Antibody Fv variants against a DUF3107 domain-containing protein

The target is a DUF3107 domain-containing protein from Actinomycetota: MDIRIGVSHATREISLEMPDDDKSISKTKSAVEAALAGESAILWLTDKRGKETAIPSAKIAFVEFGAPNGDRKMGFGS

The starting Fv, with heavy and light chains each numbered sequentially: VH: QVQLVQSGAEVKKPGASVKVSCKASGYTFTIHRINWMRQAPGQGLEWMGWISPFLIKTKYADKFQGRVTFTLDTSISTAYMELSRLRSDDTAVYYCARLDREARGFAYWGQGTLVTVSS VL: DVVMTQSPLSLPVTLGQPASISCRSSQSLLNKDGNTRLHWYLQKPGQSPQLLIYKASNRASGVPDRFSGSGSGTDFTLKISRVEAEDVGVYYCMQNIQSPYTFGQGTKLEIK

Predicted complex (target, then binder):
Amino acid sequence: MDIRIGVSHATREISLEMPDDDKSISKTKSAVEAALAGESAILWLTDKRGKETAIPSAKIAFVEFGAPNGDRKMGFGS
Amino acid sequence: QVQLVQSGAEVKKPGASVKVSCKASGYTFTIHRINWMRQAPGQGLEWMGWISPFLIKTKYADKFQGRVTFTLDTSISTAYMELSRLRSDDTAVYYCARLDREARGFAYWGQGTLVTVSS
Amino acid sequence: DVVMTQSPLSLPVTLGQPASISCRSSQSLLNKDGNTRLHWYLQKPGQSPQLLIYKASNRASGVPDRFSGSGSGTDFTLKISRVEAEDVGVYYCMQNIQSPYTFGQGTKLEIK
């Protein structure tokens, strides 16, 4: 599952390849929602290769789930 | 610049339902929860729950579970609270509010909607 | 549920004098991120609540420096160094460390 994260005052987006199983997708979306809501101060994400990324919740401008550019041009699929 | 504007006052009879709207502006609606509180006349504040536009997820305080429903219309940046099977002790001012993500407190409040339940 | 207890519930104060409001929680409000999930609101007559103090001790935007918050764990205090007429209203503490979010009963500040 691809995820793109916009960060306030940053010139580039963060792109991660997250695990694709249903439980991992649900866990990732719940973690993102909790960060956006301010329940967690830092969004920790572990991609499918084990790389950890930390994003301060207050700096998150947007989050997108899905495939890069191609699908989004046609109907904003995953 | 963040604003929450609620629908007008309502008078209802016991057993009816009420639906209060909360129109948001000045921020990205889809990434912030809308919380609902109420305040009975001369009483303190009571949290009712929240709705998350991001996952279309809700949390209801146990006291209201089964009687309250939160919904959204993201096309017009509006949240709704519907309370059913109204009783006289549901008479209150109902507020929508949003947290500030950094402060973690309710920095933004609607103006309130008085709902009066009387026979 | 986390019970929030305020004292006093009624606070008559002479203009220009200090005021102090206590808030106690039934459990620690310290989150694992090091932030205390205790907030103070003022509800002026006929108005919606407004955020005064967040995370126990931080003043919200536009709040005068005569307001200060302190405390940790379960015991918290809101202080007004010199009460002004515009400070009249009901003060609430609130926790959001866990659901349901709960408020204190309120402290009504009046000029005597």

Every structure described here, and every gain, loss or lack of change in binding, is a computational estimate rather than a measurement.

1. Heavy E102A shortens a CDR-H3 glutamate that rests against target Ala58. For this variant, the predicted affinity holds steady, and the starting design remains the baseline. The alanine only grazes Ala58, which suggests that this contact contributes little.

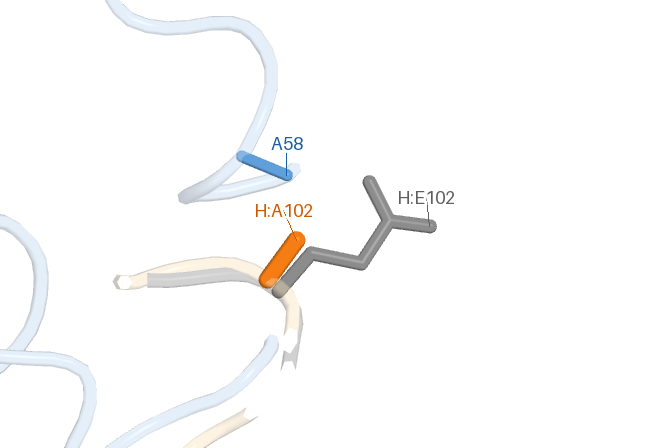
Heavy E102A beside target Ala58, with the old side chain in gray, the new one in orange and the target in blue. Throughout, dashed lines are the polar contacts of just the one model drawn; some don't hold up in repeat predictions, and the text doesn't count them.

2. Heavy R101L replaces a CDR-H3 arginine that hydrogen-bonds to the backbone of target Leu36, Ser57 and Ile60 and lies against Leu36, Ser57 and Ala58. Carrying R101L, the binder is predicted to bind less well than the baseline. The variant cannot be placed reliably on the target, but leucine's side chain cannot form hydrogen bonds, a likely cause of the decline.

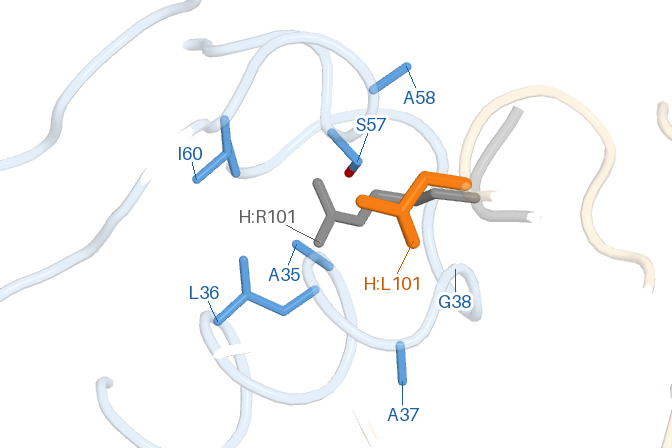
Heavy R101L with target Leu36, Ser57, Ala58 and Ile60.

3. Heavy R104L changes a CDR-H3 arginine that contacts target Gly38 and Ala41 and hydrogen-bonds to the Gly38 backbone. Once R104L is introduced, the Fv becomes a much tighter binder in the prediction, and this variant is the new baseline. Leucine sits against Gly38, while light Arg37 picks up a bond to that backbone. A compact nonpolar side chain may cover this target loop while leaving room for the light-chain arginine.

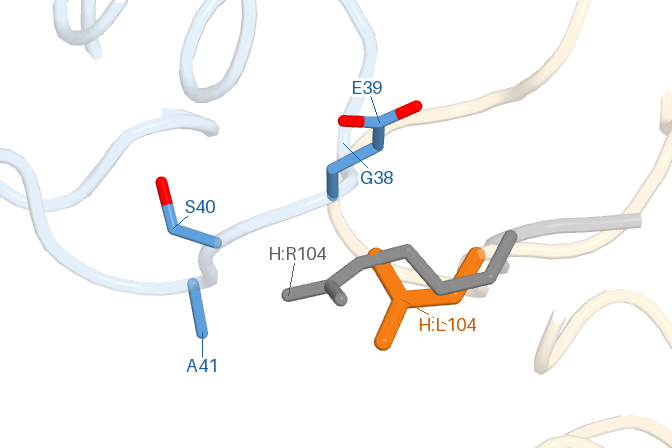
Heavy R104L along the target loop from Gly38 to Ala41.

4. Heavy I31L alters a CDR-H1 isoleucine that touches target Leu36 and Ala61. For I31L, the model expects binding to rise, and the substitution is carried forward. Leucine keeps only the Leu36 contact, and heavy Arg101 loses its bond to the target Ser57 backbone. These changes do not explain the gain.

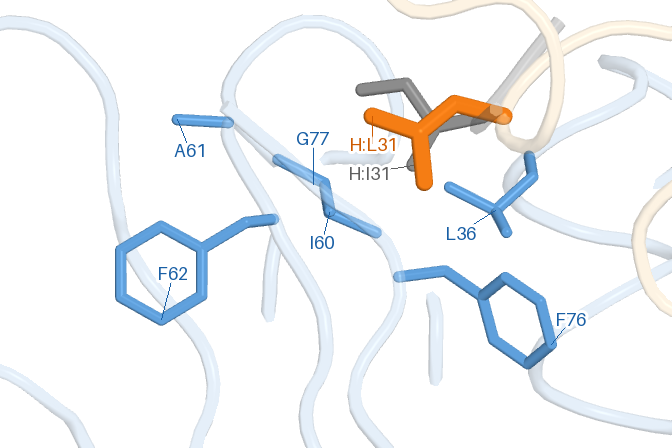
Heavy I31L with target Leu36, Ala61, Phe76 and Gly77.

5. Light D33E lengthens a CDR-L1 aspartate that lies against target Ala41. For the D33E variant, the computed affinity improves, making it the baseline. Glutamate contacts target Ser40 and Ala41 and hydrogen-bonds to the backbone of Ala41 and Ile42. Its extra methylene probably brings the carboxylate within reach of the backbone amides.

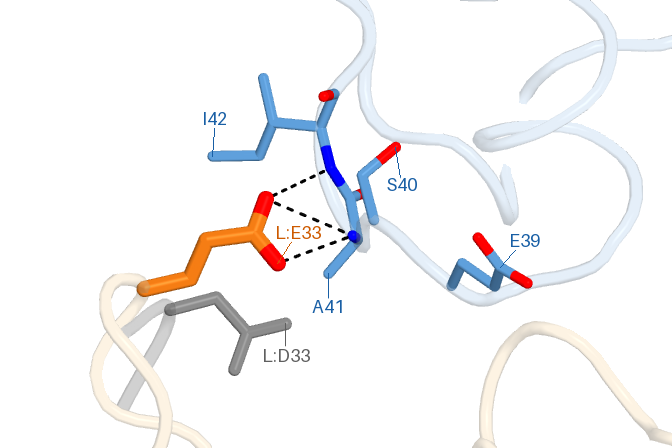
Light D33E with target Ser40, Ala41 and Ile42.

6. Heavy T30Y puts an aromatic ring in place of a CDR-H1 threonine that touches target Phe76. Carrying T30Y, the binder is about unchanged in modelled binding, so threonine stays. Tyrosine trades the Phe76 contact for a hydrogen bond to the target Val63 backbone, apparently an even exchange.

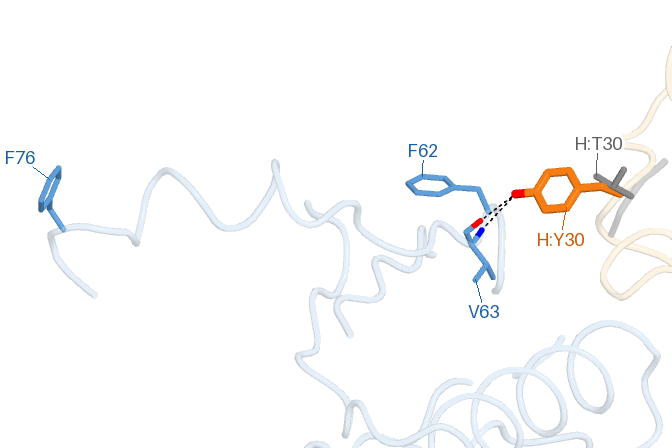
Heavy T30Y with target Phe62, Val63 and Phe76.

7. Heavy R101W replaces the CDR-H3 arginine, which now bonds to the backbone of target Leu36 and Ile60 and contacts Leu36, Ser57 and Ala58. Once R101W is introduced, the Fv is predicted to become a much weaker binder, and arginine is retained. No dependable bound structure emerges. The rigid indole probably cannot reach the backbone groups that the flexible arginine does.

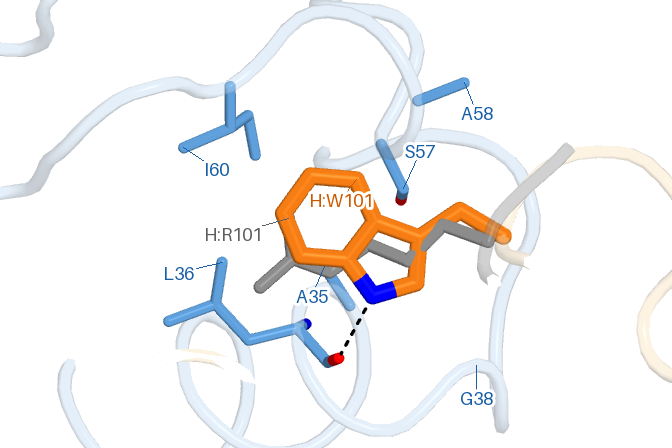
Heavy R101W with target Leu36, Ser57, Ala58 and Ile60.

8. Heavy E102A is now made on the current baseline, where the CDR-H3 glutamate still meets target Ala58. For E102A, the model expects binding to hold, and the baseline stands. Alanine again makes only marginal contact, so neither the charge nor the length of glutamate seems necessary.

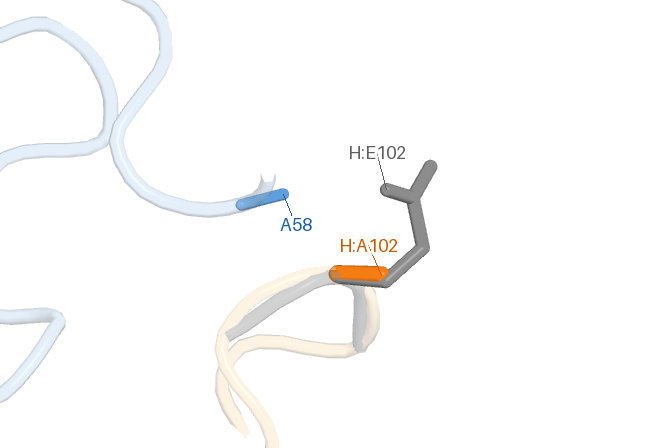
Heavy E102A beside target Ala58.

9. Heavy T28V swaps hydroxyl for methyl on a CDR-H1 threonine that rests on target Gly77. For the T28V variant, the predicted affinity stays level, and the substitution is not kept. Valine has no persistent contact with the target, suggesting that this position is peripheral.

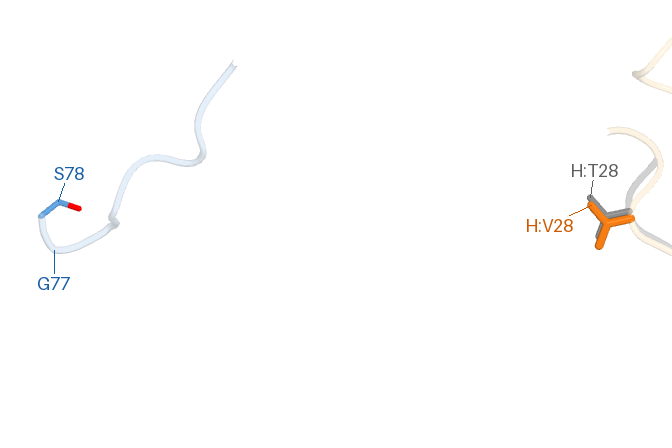
Heavy T28V with target Gly77 and Ser78.

10. Heavy R33Q neutralizes a CDR-H1 arginine that forms salt bridges with target Glu33 and Glu39 and lies against Ala37 and Glu39. Carrying R33Q, the binder is severely impaired in predicted binding relative to the baseline. Glutamine keeps only the Ala37 contact. Heavy Ser52 and Leu55 lose their packing against target Glu33, although heavy Leu31 gains contact with target Phe62. Losing the charge that pairs with the glutamates is the likely cost.

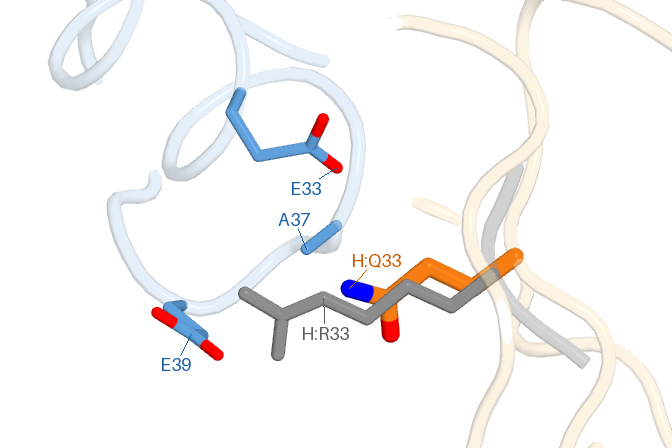
Heavy R33Q with target Glu33, Ala37 and Glu39.

11. Heavy L31I restores the starting CDR-H1 residue where leucine now touches target Leu36, Phe76 and Gly77. Once L31I is introduced, the modelled binding is neither tighter nor weaker, so leucine stays. Isoleucine contacts Leu36 alone, while heavy Arg101 regains its bond to the target Ser57 backbone. These changes may offset each other, and leucine's advantage in variant 4 may depend on the surrounding sequence.

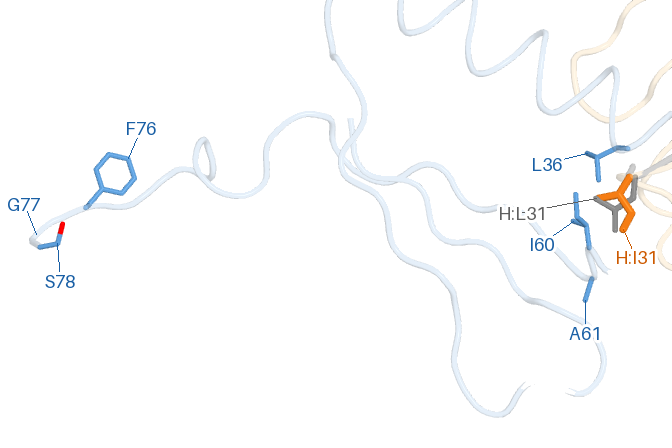
Heavy L31I with target Leu36, Phe76 and Gly77.

12. Heavy R33S puts a small polar residue in place of the CDR-H1 arginine that bridges target Glu33 and Glu39. For R33S, the model expects binding to fall sharply, and arginine is kept. Serine touches only target Ala37, and heavy Ser52 loses its packing against target Glu33. New hydrogen bonds link heavy Trp50 to target Glu39 and heavy Arg101 to the target Ser57 backbone, but they apparently cannot replace the salt bridges.

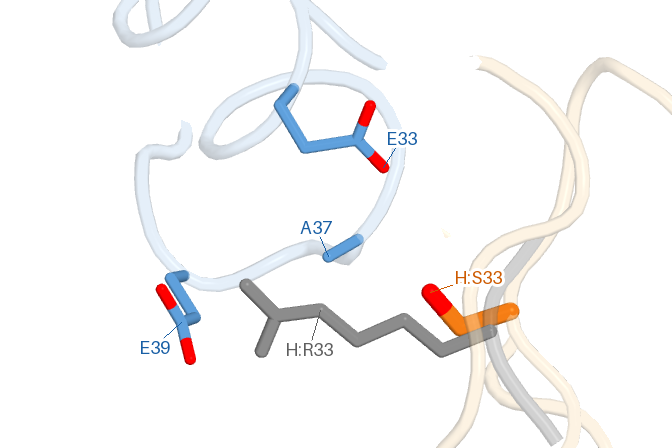
Heavy R33S with target Glu33, Ala37 and Glu39.

13. Light E33S shortens the CDR-L1 glutamate that contacts target Ser40 and Ala41 and bonds to the backbone of Ala41 and Ile42. For the E33S variant, the computed affinity declines steeply from the baseline. Serine merely brushes Ala41. Like aspartate, it is probably too short to form the backbone bonds.

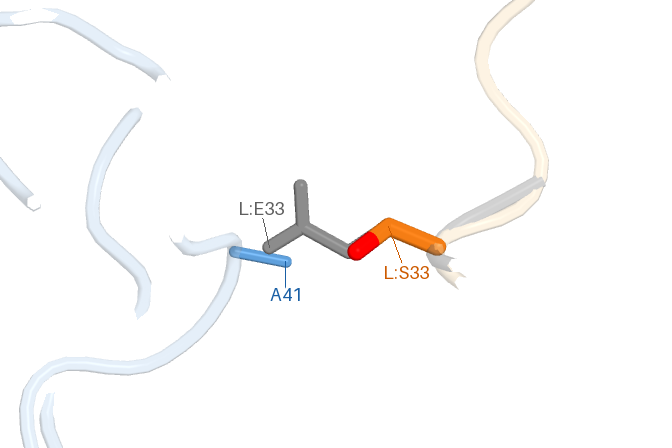
Light E33S beside target Ala41, with the old binder superimposed on the new pose.

14. Light Y101G removes a CDR-L3 tyrosine side chain that only skims target Glu39. Carrying Y101G, the binder is predicted to bind about as well as the baseline, which is retained. Glycine makes no lasting target contact, and the ring seems to add little to the interface.

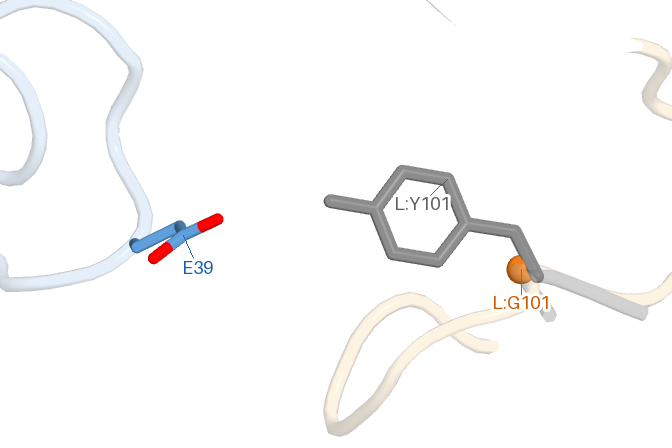
Light Y101G beside target Glu39.

15. Heavy L99H changes a CDR-H3 leucine in faint contact with target Ala37 and Gly38. Once L99H is introduced, the Fv is expected to become a far weaker binder, so leucine stays. Histidine lies against Ala37 and hydrogen-bonds to its backbone, light Tyr101 gains a bond to target Glu39, and heavy Glu102 loses contact with target Ala58. The contacts do not account for so large a drop; a polar ring may be costly to bury here or may disturb the loop.

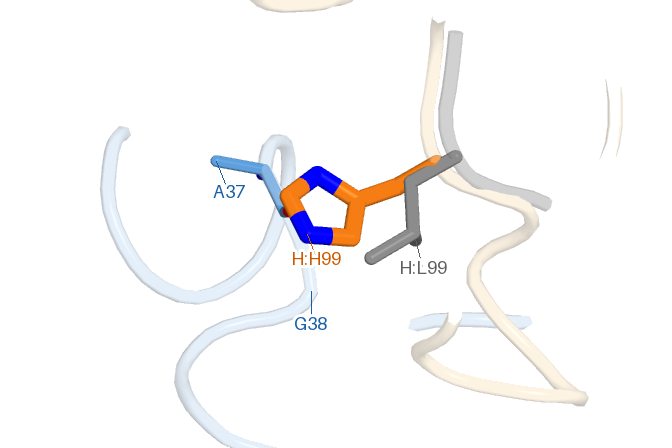
Heavy L99H with target Ala37 and Gly38.

16. Heavy R101L is made on the current baseline, replacing the CDR-H3 arginine that bonds to the backbone of target Leu36 and Ile60. For R101L, the model expects binding to fall, and the baseline stands. Leucine contacts target Leu36 and Ala58, and heavy His32 gains a bond to the Leu36 backbone. This apparently falls short of replacing the arginine's hydrogen bonds.

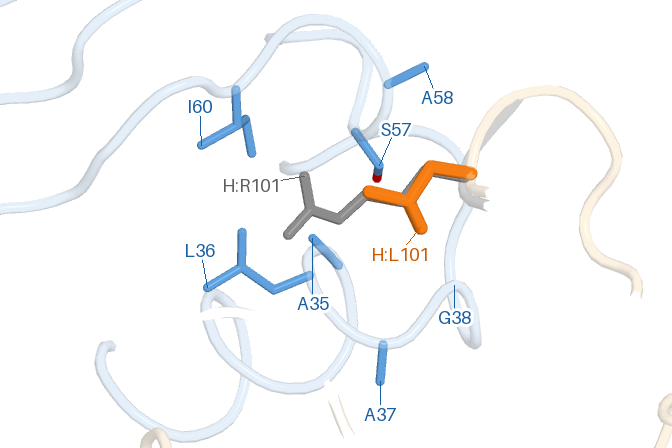
Heavy R101L with target Leu36, Ser57, Ala58 and Ile60.

17. Heavy F54N replaces a CDR-H2 phenylalanine nestled among target Val32, Glu33, Leu36, Phe65 and Phe76. For the F54N variant, the predicted affinity declines, and phenylalanine is kept. Asparagine hardly reaches Glu33 and Leu36, and is probably too small and polar for this largely hydrophobic patch.

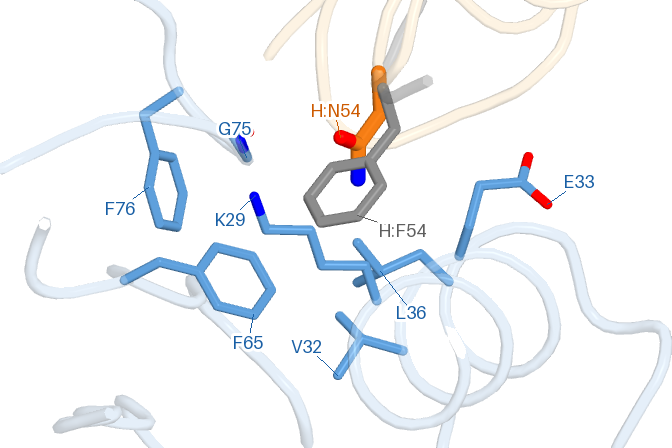
Heavy F54N with target Val32, Glu33, Leu36, Phe65 and Phe76.

The best design overall carries heavy I31L/R104L and light D33E, has a confidently modelled interface, and is predicted to bind far better than the start: VH: QVQLVQSGAEVKKPGASVKVSCKASGYTFTLHRINWMRQAPGQGLEWMGWISPFLIKTKYADKFQGRVTFTLDTSISTAYMELSRLRSDDTAVYYCARLDREALGFAYWGQGTLVTVSS VL: DVVMTQSPLSLPVTLGQPASISCRSSQSLLNKEGNTRLHWYLQKPGQSPQLLIYKASNRASGVPDRFSGSGSGTDFTLKISRVEAEDVGVYYCMQNIQSPYTFGQGTKLEIK

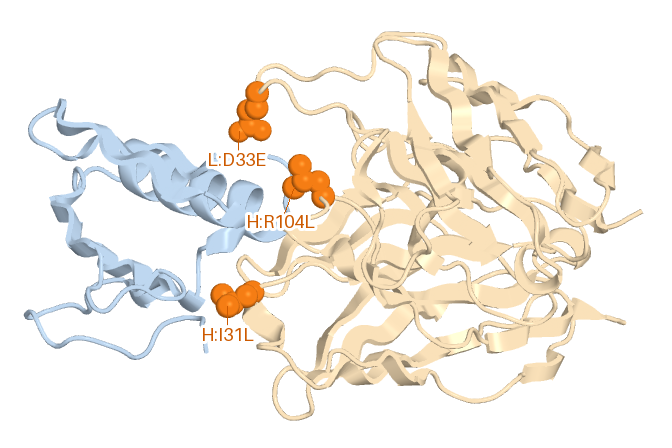
The final complex, with the target in pale blue, the binder in pale orange and the side chains changed from the start as orange spheres.

Against this target, the predictions favor arginine at heavy 33 to pair with target Glu33 and Glu39, arginine at heavy 101 to bond to the backbone of target Leu36 and Ile60, and a large hydrophobic side chain such as phenylalanine at heavy 54 to cover the patch around target Val32, Leu36 and Phe65. Along the target loop from Gly38 to Ile42, they favor leucine over arginine at heavy 104, and glutamate at light 33, where its length appears to matter. Leucine at heavy 31 is a less certain preference, since isoleucine matches it in the final background.

The predictions argue against neutralizing heavy Arg33, putting leucine or tryptophan at heavy 101, shortening light Glu33, making heavy 54 small and polar, or replacing heavy Leu99 with histidine, even though that adds hydrogen bonds. Heavy 28, 30 and 102 and light 101 tolerate the substitutions tried, with no predicted benefit.